# Tuning a nanobody against an EthD family reductase

Target, an EthD family reductase from Halobacteria: MTKLAITLRRREGTSFEEFREYYREEHAPLAADLPGLERYAVSFPSDPESASYDALAELYFPDGETMAAAFDSDLGREVTTDAETFADMDAAERVVLEEDVVVD

Starting nanobody: QVQLQESGGGLVQPGGSLRLSCAASGFTFSRYPMYWVRQAPEKGLEWVSTISRSGKFKYYKDSVKGRFTVSRDNAKNTLYLQMNSLKPEDAAQYYCARRIPGIGYNLENMYRGQGTQVTVSS

Folding the sequences together gives this model.
Amino acid sequence: MTKLAITLRRREGTSFEEFREYYREEHAPLAADLPGLERYAVSFPSDPESASYDALAELYFPDGETMAAAFDSDLGREVTTDAETFADMDAAERVVLEEDVVVD
Amino acid sequence: QVQLQESGGGLVQPGGSLRLSCAASGFTFSRYPMYWVRQAPEKGLEWVSTISRSGKFKYYKDSVKGRFTVSRDNAKNTLYLQMNSLKPEDAAQYYCARRIPGIGYNLENMYRGQGTQVTVSS
């Protein structure tokens, strides 16, 4: 199982509440339909003012090929484009991970 | 085929109002954020406003905040721009625009219509 983790920051001049509402109401429902997506969570800091980013997205795919195909799809391109509406994508950090579950 | 058709431009006096419309077809309108951009003579394209897919989230260039209101009717596949308190510097060709998926943000690289002319007499 392949995991994609993305840290995101809101656009300059927007509030954390606007960013979180957009993510929950507009962006996450769009991204939830990505082909081959098996698990998807979006987490927000408990204390946004002291945090180094405004959200953590975690997306799970069967493998790297499925993940690549998802983001190359028409919907994958729409998801990436929509992110620029509400997030500072230049500040976003992406990493592909192999997850070891220590406690289930 | 993505098609966008702007209308509602015209000649107004300073302080006047206009309402622009944009009829969209050839795509699922409600699935895309929409943009208003404008171009004055001797100037490049300038972003004016963005509205989210649902219409709930609206963003404006600072110089038009409080004067312009973007809205959409997803049942009618129509985007609107209400422009109040118009100034000479608002005179431009106005376009509605949609991002091209997979292309980085660039006002030159969007689907847009033919535009509608807004002229403010001085």
């Amino acid at each position: 199982m392949t995991k994609l983790a993305i840290t995101l920051r809101r656009r300059e001049g927007t509030s954390f509440e606007e960013f979180r509402e957009y993510y929950r109401e507009e962006h996450a429902p769009l991204a939830a339909d990505l082909p081959g997506l098996e698990r998807y969570a979006v987490s927000f800091p408990s204390d946004p003012e002291s945090a180094s980013y405004d959200a953590l997205a975690e997306l799970y795919f069967p493998d790297g090929e499925t993940m690549a195909a998802a983001f190359d799809s028409d919907l994958g391109r729409e998801v990436t484009t929509d992110a620029e509406t509400f997030a500072d994508m230049d500040a976003a950090e992406r990493v592909v991970l192999e997850e070891d579950v220590v406690v289930d | 085929q993505v098609q966008l058709q702007e209308s509602g431009g015209g000649l107004v006096q300073p302080g006047g109002s206009l309402r622009l419309s944009c009829a969209a077809s050839g795509f699922t309108f409600s699935r895309y954020p929409m943009y208003w951009v404008r171009q004055a003579p001797e100037k490049g394209l300038e972003w004016v406003s963005t509205i989210s897919r649902s219409g709930k989230f609206k963003y404006y260039k600072d110089s038009v905040k409080g004067r312009f209101t973007v809205s959409r009717d997803n049942a009618k596949n129509t985007l609107y721009l209400q422009m109040n308190s118009l100034k000479p510097e608002d005179a431009a060709q106005y376009y509605c625009a949609r991002r091209i998926p997979g292309i980085g943000y660039n006002l030159e690289n969007m689907y847009r219509g033919q535009g509608t002319q807004v002229t403010v007499s001085s």

The site was a mostly helical, strongly acidic surface. The nanobody's CDR2 lay against target E21, Y22, E25 and E26, while CDR1 and CDR3 met the stretch carrying target R77, E78, T81 and E84. Numbering is sequential along each chain and follows no antibody scheme. All structures and changes in binding were computed, not measured.

## 1. R99P and P101L

In CDR3, R99 had packed against target T81 and formed a salt bridge with E84, while P101 had rested on target R77 and E78. Next to the starting design, the R99P/P101L variant was predicted to bind far better. It became the running best, and both changes were carried forward.

P99 still touched target T81, and L101 covered R77, E78 and T81. Binder K56 gained a salt bridge to target E21 and binder Y105 settled against target E84, while binder Y32 lost target E78. Leucine may have covered the helix better while the new proline stiffened the loop, but neither change was tested alone.

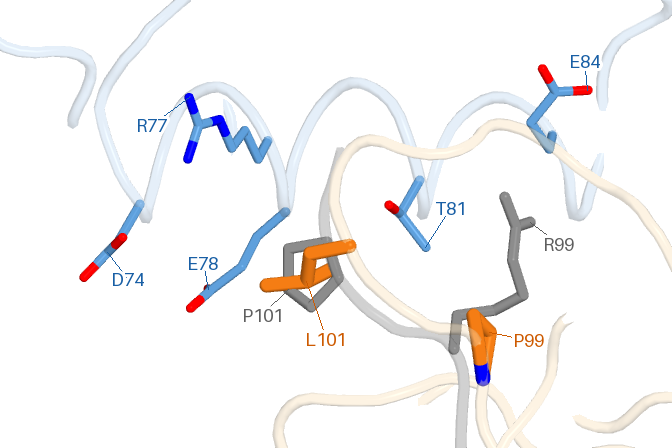
R99P and P101L near target R77, E78, T81 and E84, with old side chains gray, new ones orange and target residues blue. Dashes in these pictures mark polar contacts in a single prediction; the discussion ignores those that don't recur across predictions.

## 2. R31K

R31, in CDR1, had formed a salt bridge with target E78. Given R31K, binding was expected to diminish. The lysine only grazed E78, which suggested that arginine's reach and broad guanidinium group mattered beyond its charge.

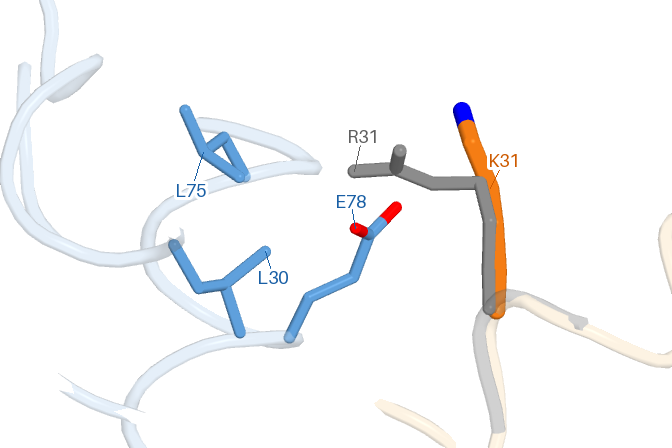
R31K beside target L30, L75 and E78.

## 3. F57I and L101T

F57, in CDR2, had packed against target E21, Y22 and E26, and binder L101 against target R77, E78 and T81. F57I with L101T gave a far looser predicted binder than the running best. No reliable docked arrangement emerged. Both replacements were smaller and branched near the backbone, so either could have spoiled the packing.

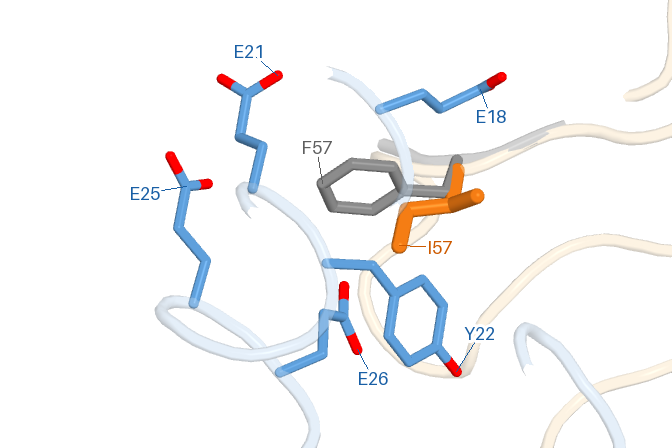
F57I laid onto the earlier design's pose, near target E21, Y22 and E26.

## 4. P99A and G102V

In CDR3, P99 had rested on target T81, and G102 had only brushed target R77 and T81. The P99A/G102V variant probably bound much less strongly, going by the prediction. Its placement was uncertain. Proline restricts the backbone and glycine permits unusual turns, so the loop may have lost its shape through either change.

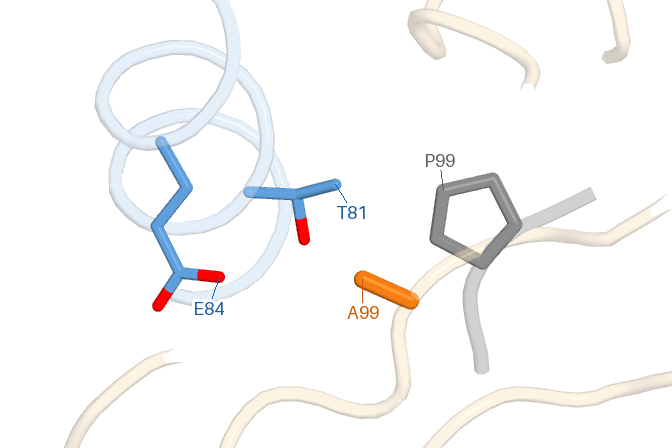
P99A beside target T81 and E84.

## 5. F57Y

F57Y added a hydroxyl to the ring that had lain against target E21, Y22 and E26. This change sharply decreased the binder's predicted affinity. With no dependable complex to inspect, one plausible reading is that the spot had no room or partner for a polar ring tip.

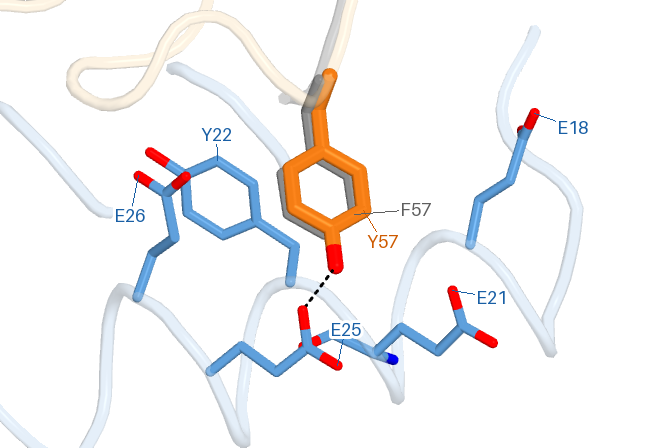
F57Y among target E18, E21, Y22 and E26.

## 6. S52R

S52, in CDR2, had touched target Y22 and hydrogen-bonded to E26. With S52R applied, computed binding was greatly reduced, and the nanobody had no well-defined position. Arginine can look attractive on an acidic surface, but it was probably too large for the space serine had occupied.

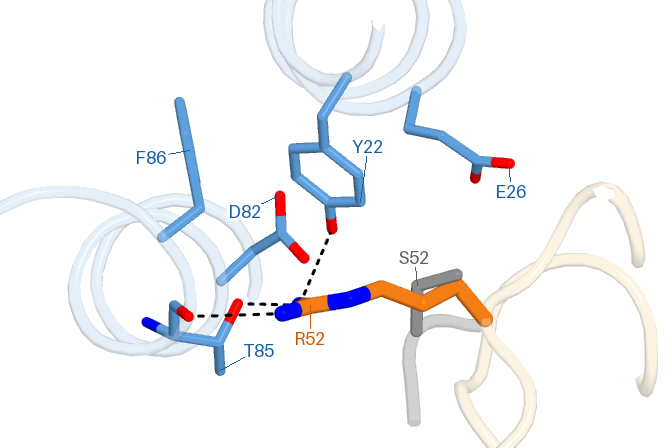
S52R near target Y22, E26 and D82.

## 7. F57I

Here F57I alone replaced the ring that had contacted target E21, Y22 and E26. Next to the running best, the variant was predicted to bind far worse, and it could not be placed reliably. Hydrophobicity apparently did not substitute for a flat ring. This change could account for the loss in variant 3, leaving the effect of L101T unknown.

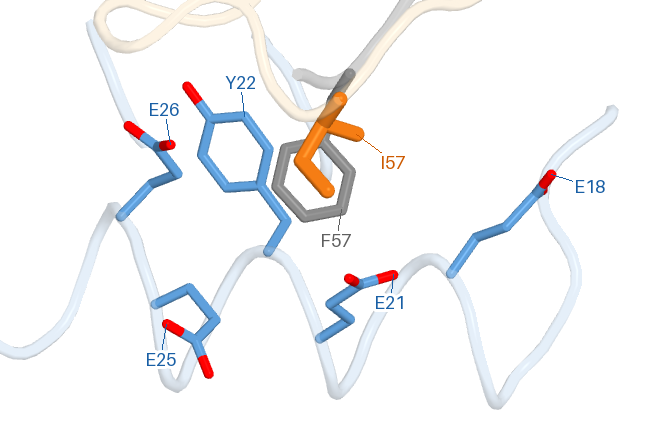
F57I beside target E21, Y22 and E26.

## 8. S54G

S54, in CDR2, had hydrogen-bonded to target E26 through both backbone and side chain. The S54G variant was expected to bind much less strongly. No trustworthy complex resulted. Glycine removed the hydroxyl and may also have loosened the backbone that held the carboxylate.

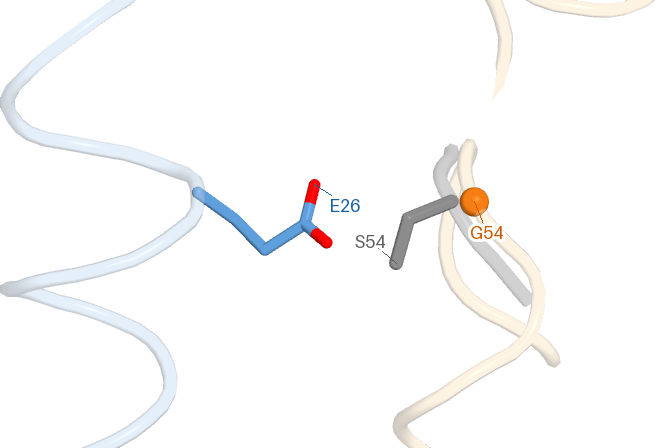
S54G next to target E26.

## 9. L101R

L101 had lain across target R77, E78 and T81. L101R produced a much looser modelled binder than the running best.

The nanobody shifted, and R101 packed against target D74 instead. Binder R31 traded its salt bridge with target E78 for one with D33, while binder P33 and S52 lost their packing on target T85 and Y22, respectively. A long cation may have sat poorly beside target R77, displacing the other loops as well.

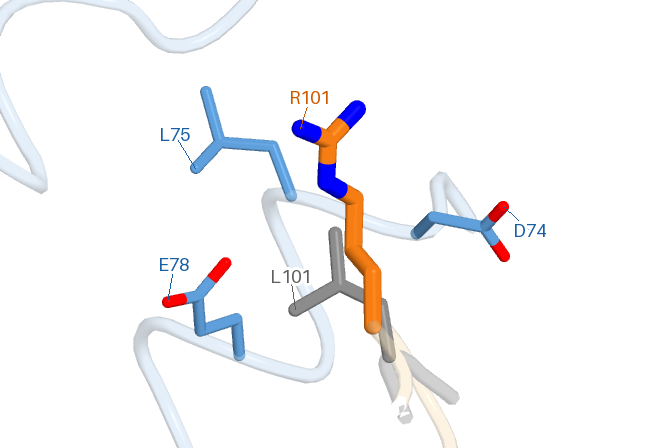
L101R near target D74, L75 and E78, with the old binder laid onto the new pose.

## 10. R31Q and S54N

R31 had paired with target E78, and binder S54 had hydrogen-bonded to target E26. The R31Q/S54N variant was predicted to bind far less strongly, with no clear binding mode. Glutamine gave up the charge and asparagine changed the hydrogen-bonding geometry, but their contributions could not be separated.

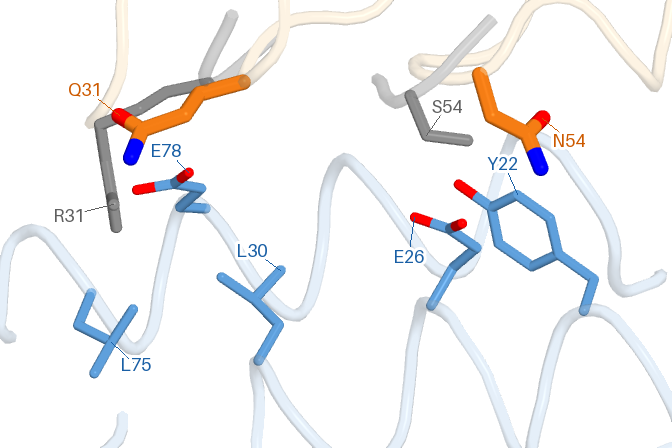
R31Q and S54N with target Y22, E26 and E78.

## 11. R53K and K56G

In CDR2, R53 had formed salt bridges with target E26 and D82, hydrogen-bonded to the E26 backbone and packed against L30. Binder K56 had paired with target E21 and E25. Together, R53K and K56G greatly decreased modelled affinity and left the docking uncertain. Lysine may have failed to reproduce arginine's network, and glycine could form no salt bridges, so either might have been responsible.

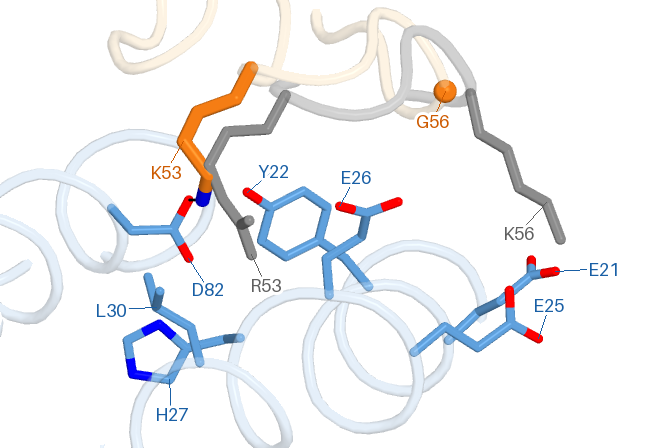
R53K and K56G near target E21, E25, E26 and D82.

## 12. F57R

F57R put a positive charge where the ring had met target E21, Y22 and E26. With it applied, predicted binding was severely reduced, and no convincing complex formed. Despite the surrounding glutamates, this position seemed to need nonpolar packing, which the carbon stems of glutamates can also support.

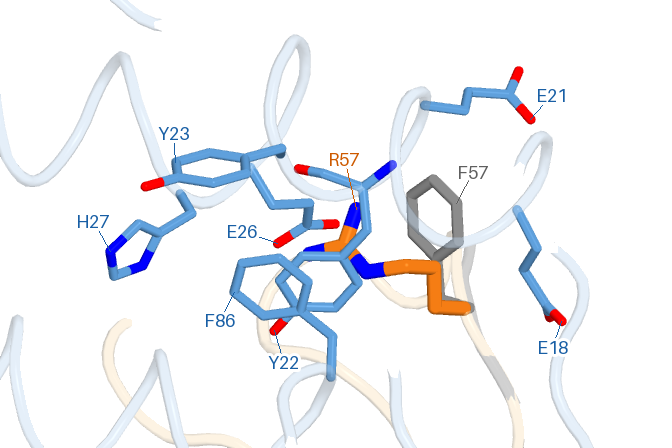
F57R laid onto the earlier design's pose, near target E18, E21, Y22 and E26.

## 13. L101Y

L101Y placed an aromatic ring where leucine had covered target R77, E78 and T81. Next to the running best, this variant bound far worse in the model. Its orientation was unresolved. Taken with L101R, the result suggested a preference for a moderately sized aliphatic side chain.

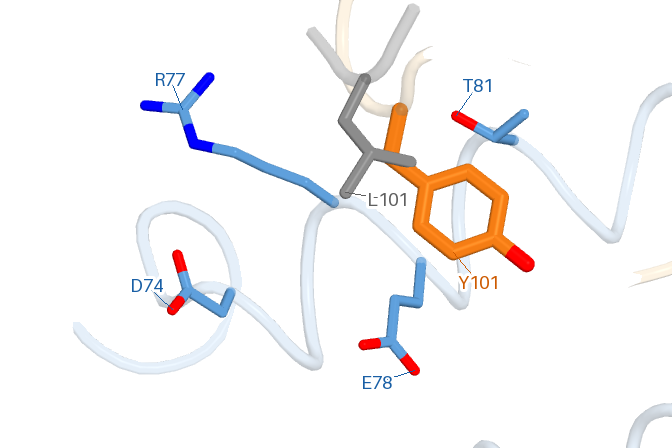
L101Y beside target D74, R77, E78 and T81.

## 14. S52L

S52 had sat against target Y22 while hydrogen-bonding to E26. Given S52L, binding was expected to be much diminished. The nanobody found no reliable position. Leucine added bulk and removed the hydroxyl, as arginine had, pointing to a need for a small polar residue.

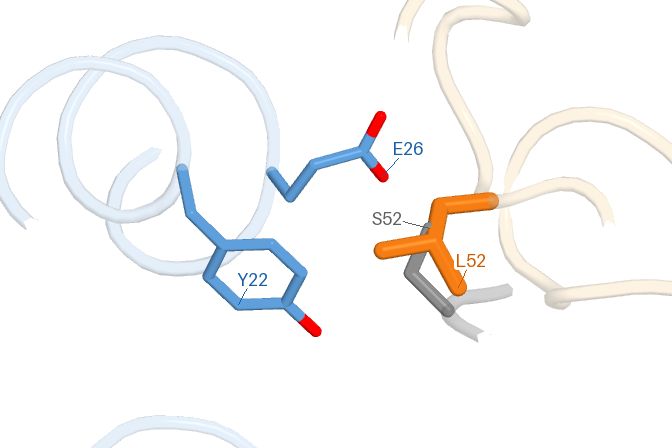
S52L with target Y22 and E26.

## 15. I100V

I100, in CDR3 between P99 and L101, had made no lasting contact with the target. I100V yielded a tighter predicted binder than the running best. The change was carried forward, making this variant the new running best. V100 made no steady contact either, so the contacts did not explain the gain.

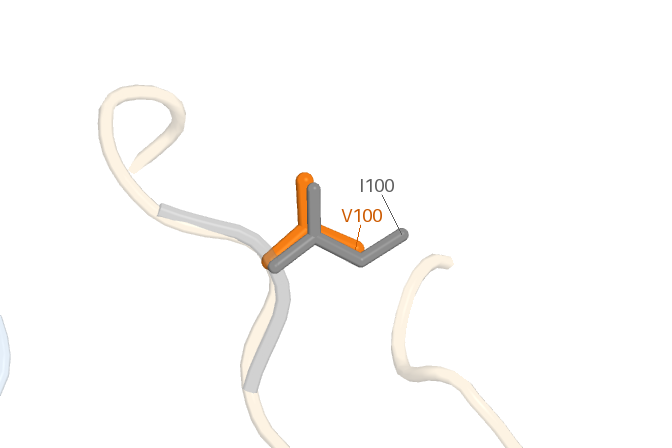
I100V, with no target residue close enough to be drawn.

## 16. P33H and S52W

P33, in CDR1, had packed against target T85, and binder S52 had engaged target Y22 and E26. The P33H/S52W variant was computed to bind far less strongly, without a dependable structure. Crowding by tryptophan would fit the earlier changes at binder position 52, though histidine may have contributed.

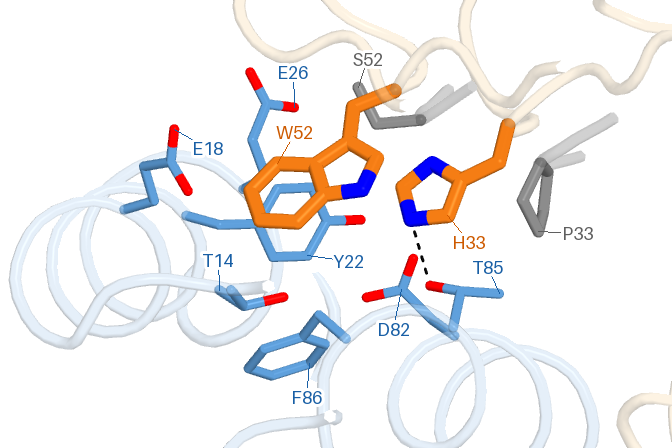
P33H and S52W near target Y22, E26 and T85.

## 17. R31L and S52K

R31 had supplied the salt bridge to target E78, and binder S52 a hydrogen bond to target E26. R31L and S52K together sharply decreased predicted affinity. The binding mode was unclear. Leucine could not keep the salt bridge and lysine was probably too long for serine's place, but neither effect was isolated.

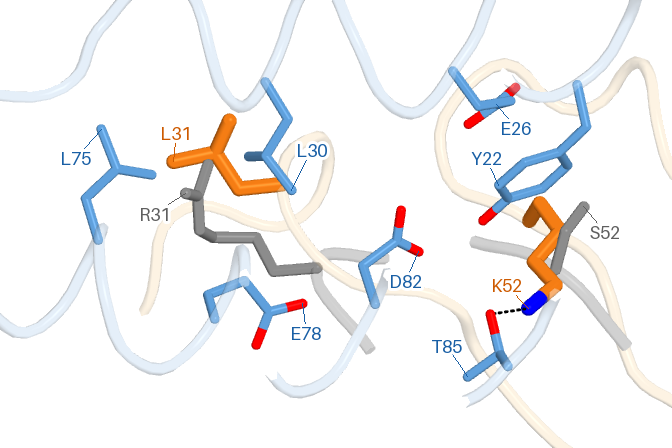
R31L and S52K with target Y22, E26 and E78.

## 18. F57L and P99G

In the running best, F57 had packed against target E18, E21, Y22 and E26, and binder P99 against target T81. With F57L and P99G applied, modelled binding was greatly reduced.

L57 touched target Y22 and F86 but left the glutamates, and G99 made no steady contact. Target E26 lost its hydrogen bonds from binder S52 and the S54 backbone. New contacts, including a hydrogen bond from binder Y59 to target T14, apparently did not compensate. Either the missing ring or a floppier CDR3 could have caused the rearrangement.

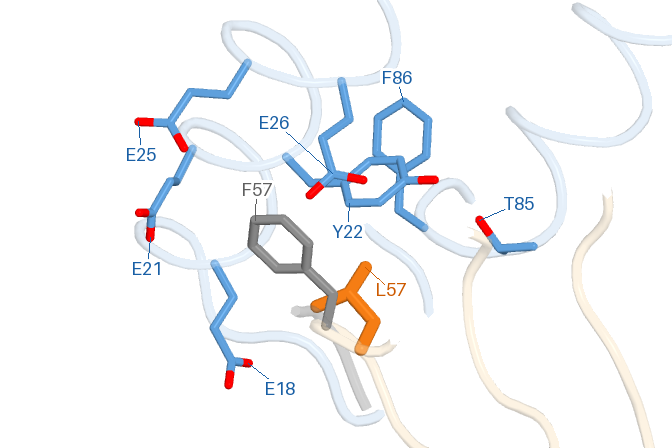
F57L among target E18, E21, Y22, E26 and F86.

## 19. R53N

R53 had hydrogen-bonded to the backbone of target E26, packed against L30 and formed a salt bridge with D82. Next to the running best, the R53N variant was predicted to bind far worse. It could not be docked with confidence. Short, neutral asparagine presumably could not span those partners.

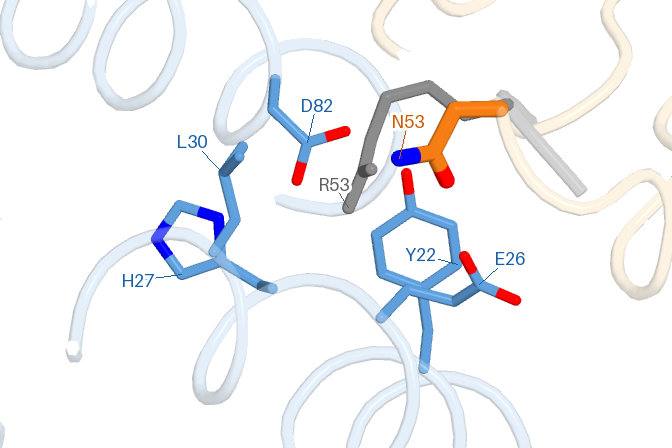
R53N near target E26, L30 and D82.

## The final design and what this target favors

The best design carried R99P, I100V and P101L, and was predicted to bind far better than the start.

Final sequence: QVQLQESGGGLVQPGGSLRLSCAASGFTFSRYPMYWVRQAPEKGLEWVSTISRSGKFKYYKDSVKGRFTVSRDNAKNTLYLQMNSLKPEDAAQYYCARPVLGIGYNLENMYRGQGTQVTVSS

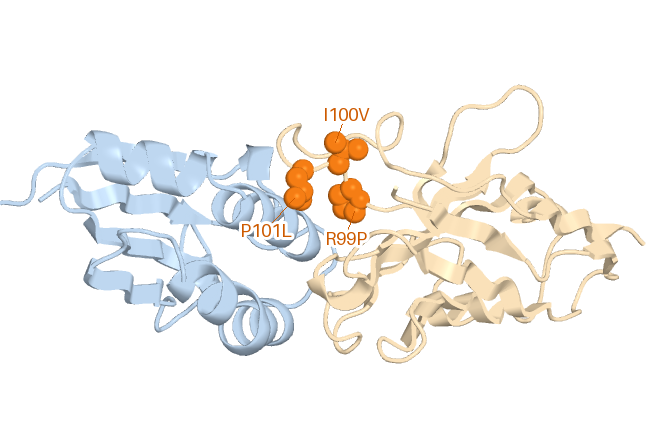
The whole final complex, with the target pale blue, the binder pale orange and side chains that differ from the start as orange spheres.

The predictions favored a closely fitted CDR2 around target Y22 and E26: small hydrogen-bonding serines at binder positions 52 and 54, arginine at 53 reaching target D82, and phenylalanine at 57. Binder R31 suited target E78 better than lysine did. Binder K56 paired with target E21 and E25, although its value was never tested alone.

In CDR3, they favored P99 and L101 together against the target helix around T81, with valine between them.

They argued against bulk at binder position 52, glycine at 54, arginine or tyrosine at 101, and every replacement tried for F57, even tyrosine. Acidic as the target was, new positive charges in place of snug packing or hydrogen bonds consistently weakened predicted binding.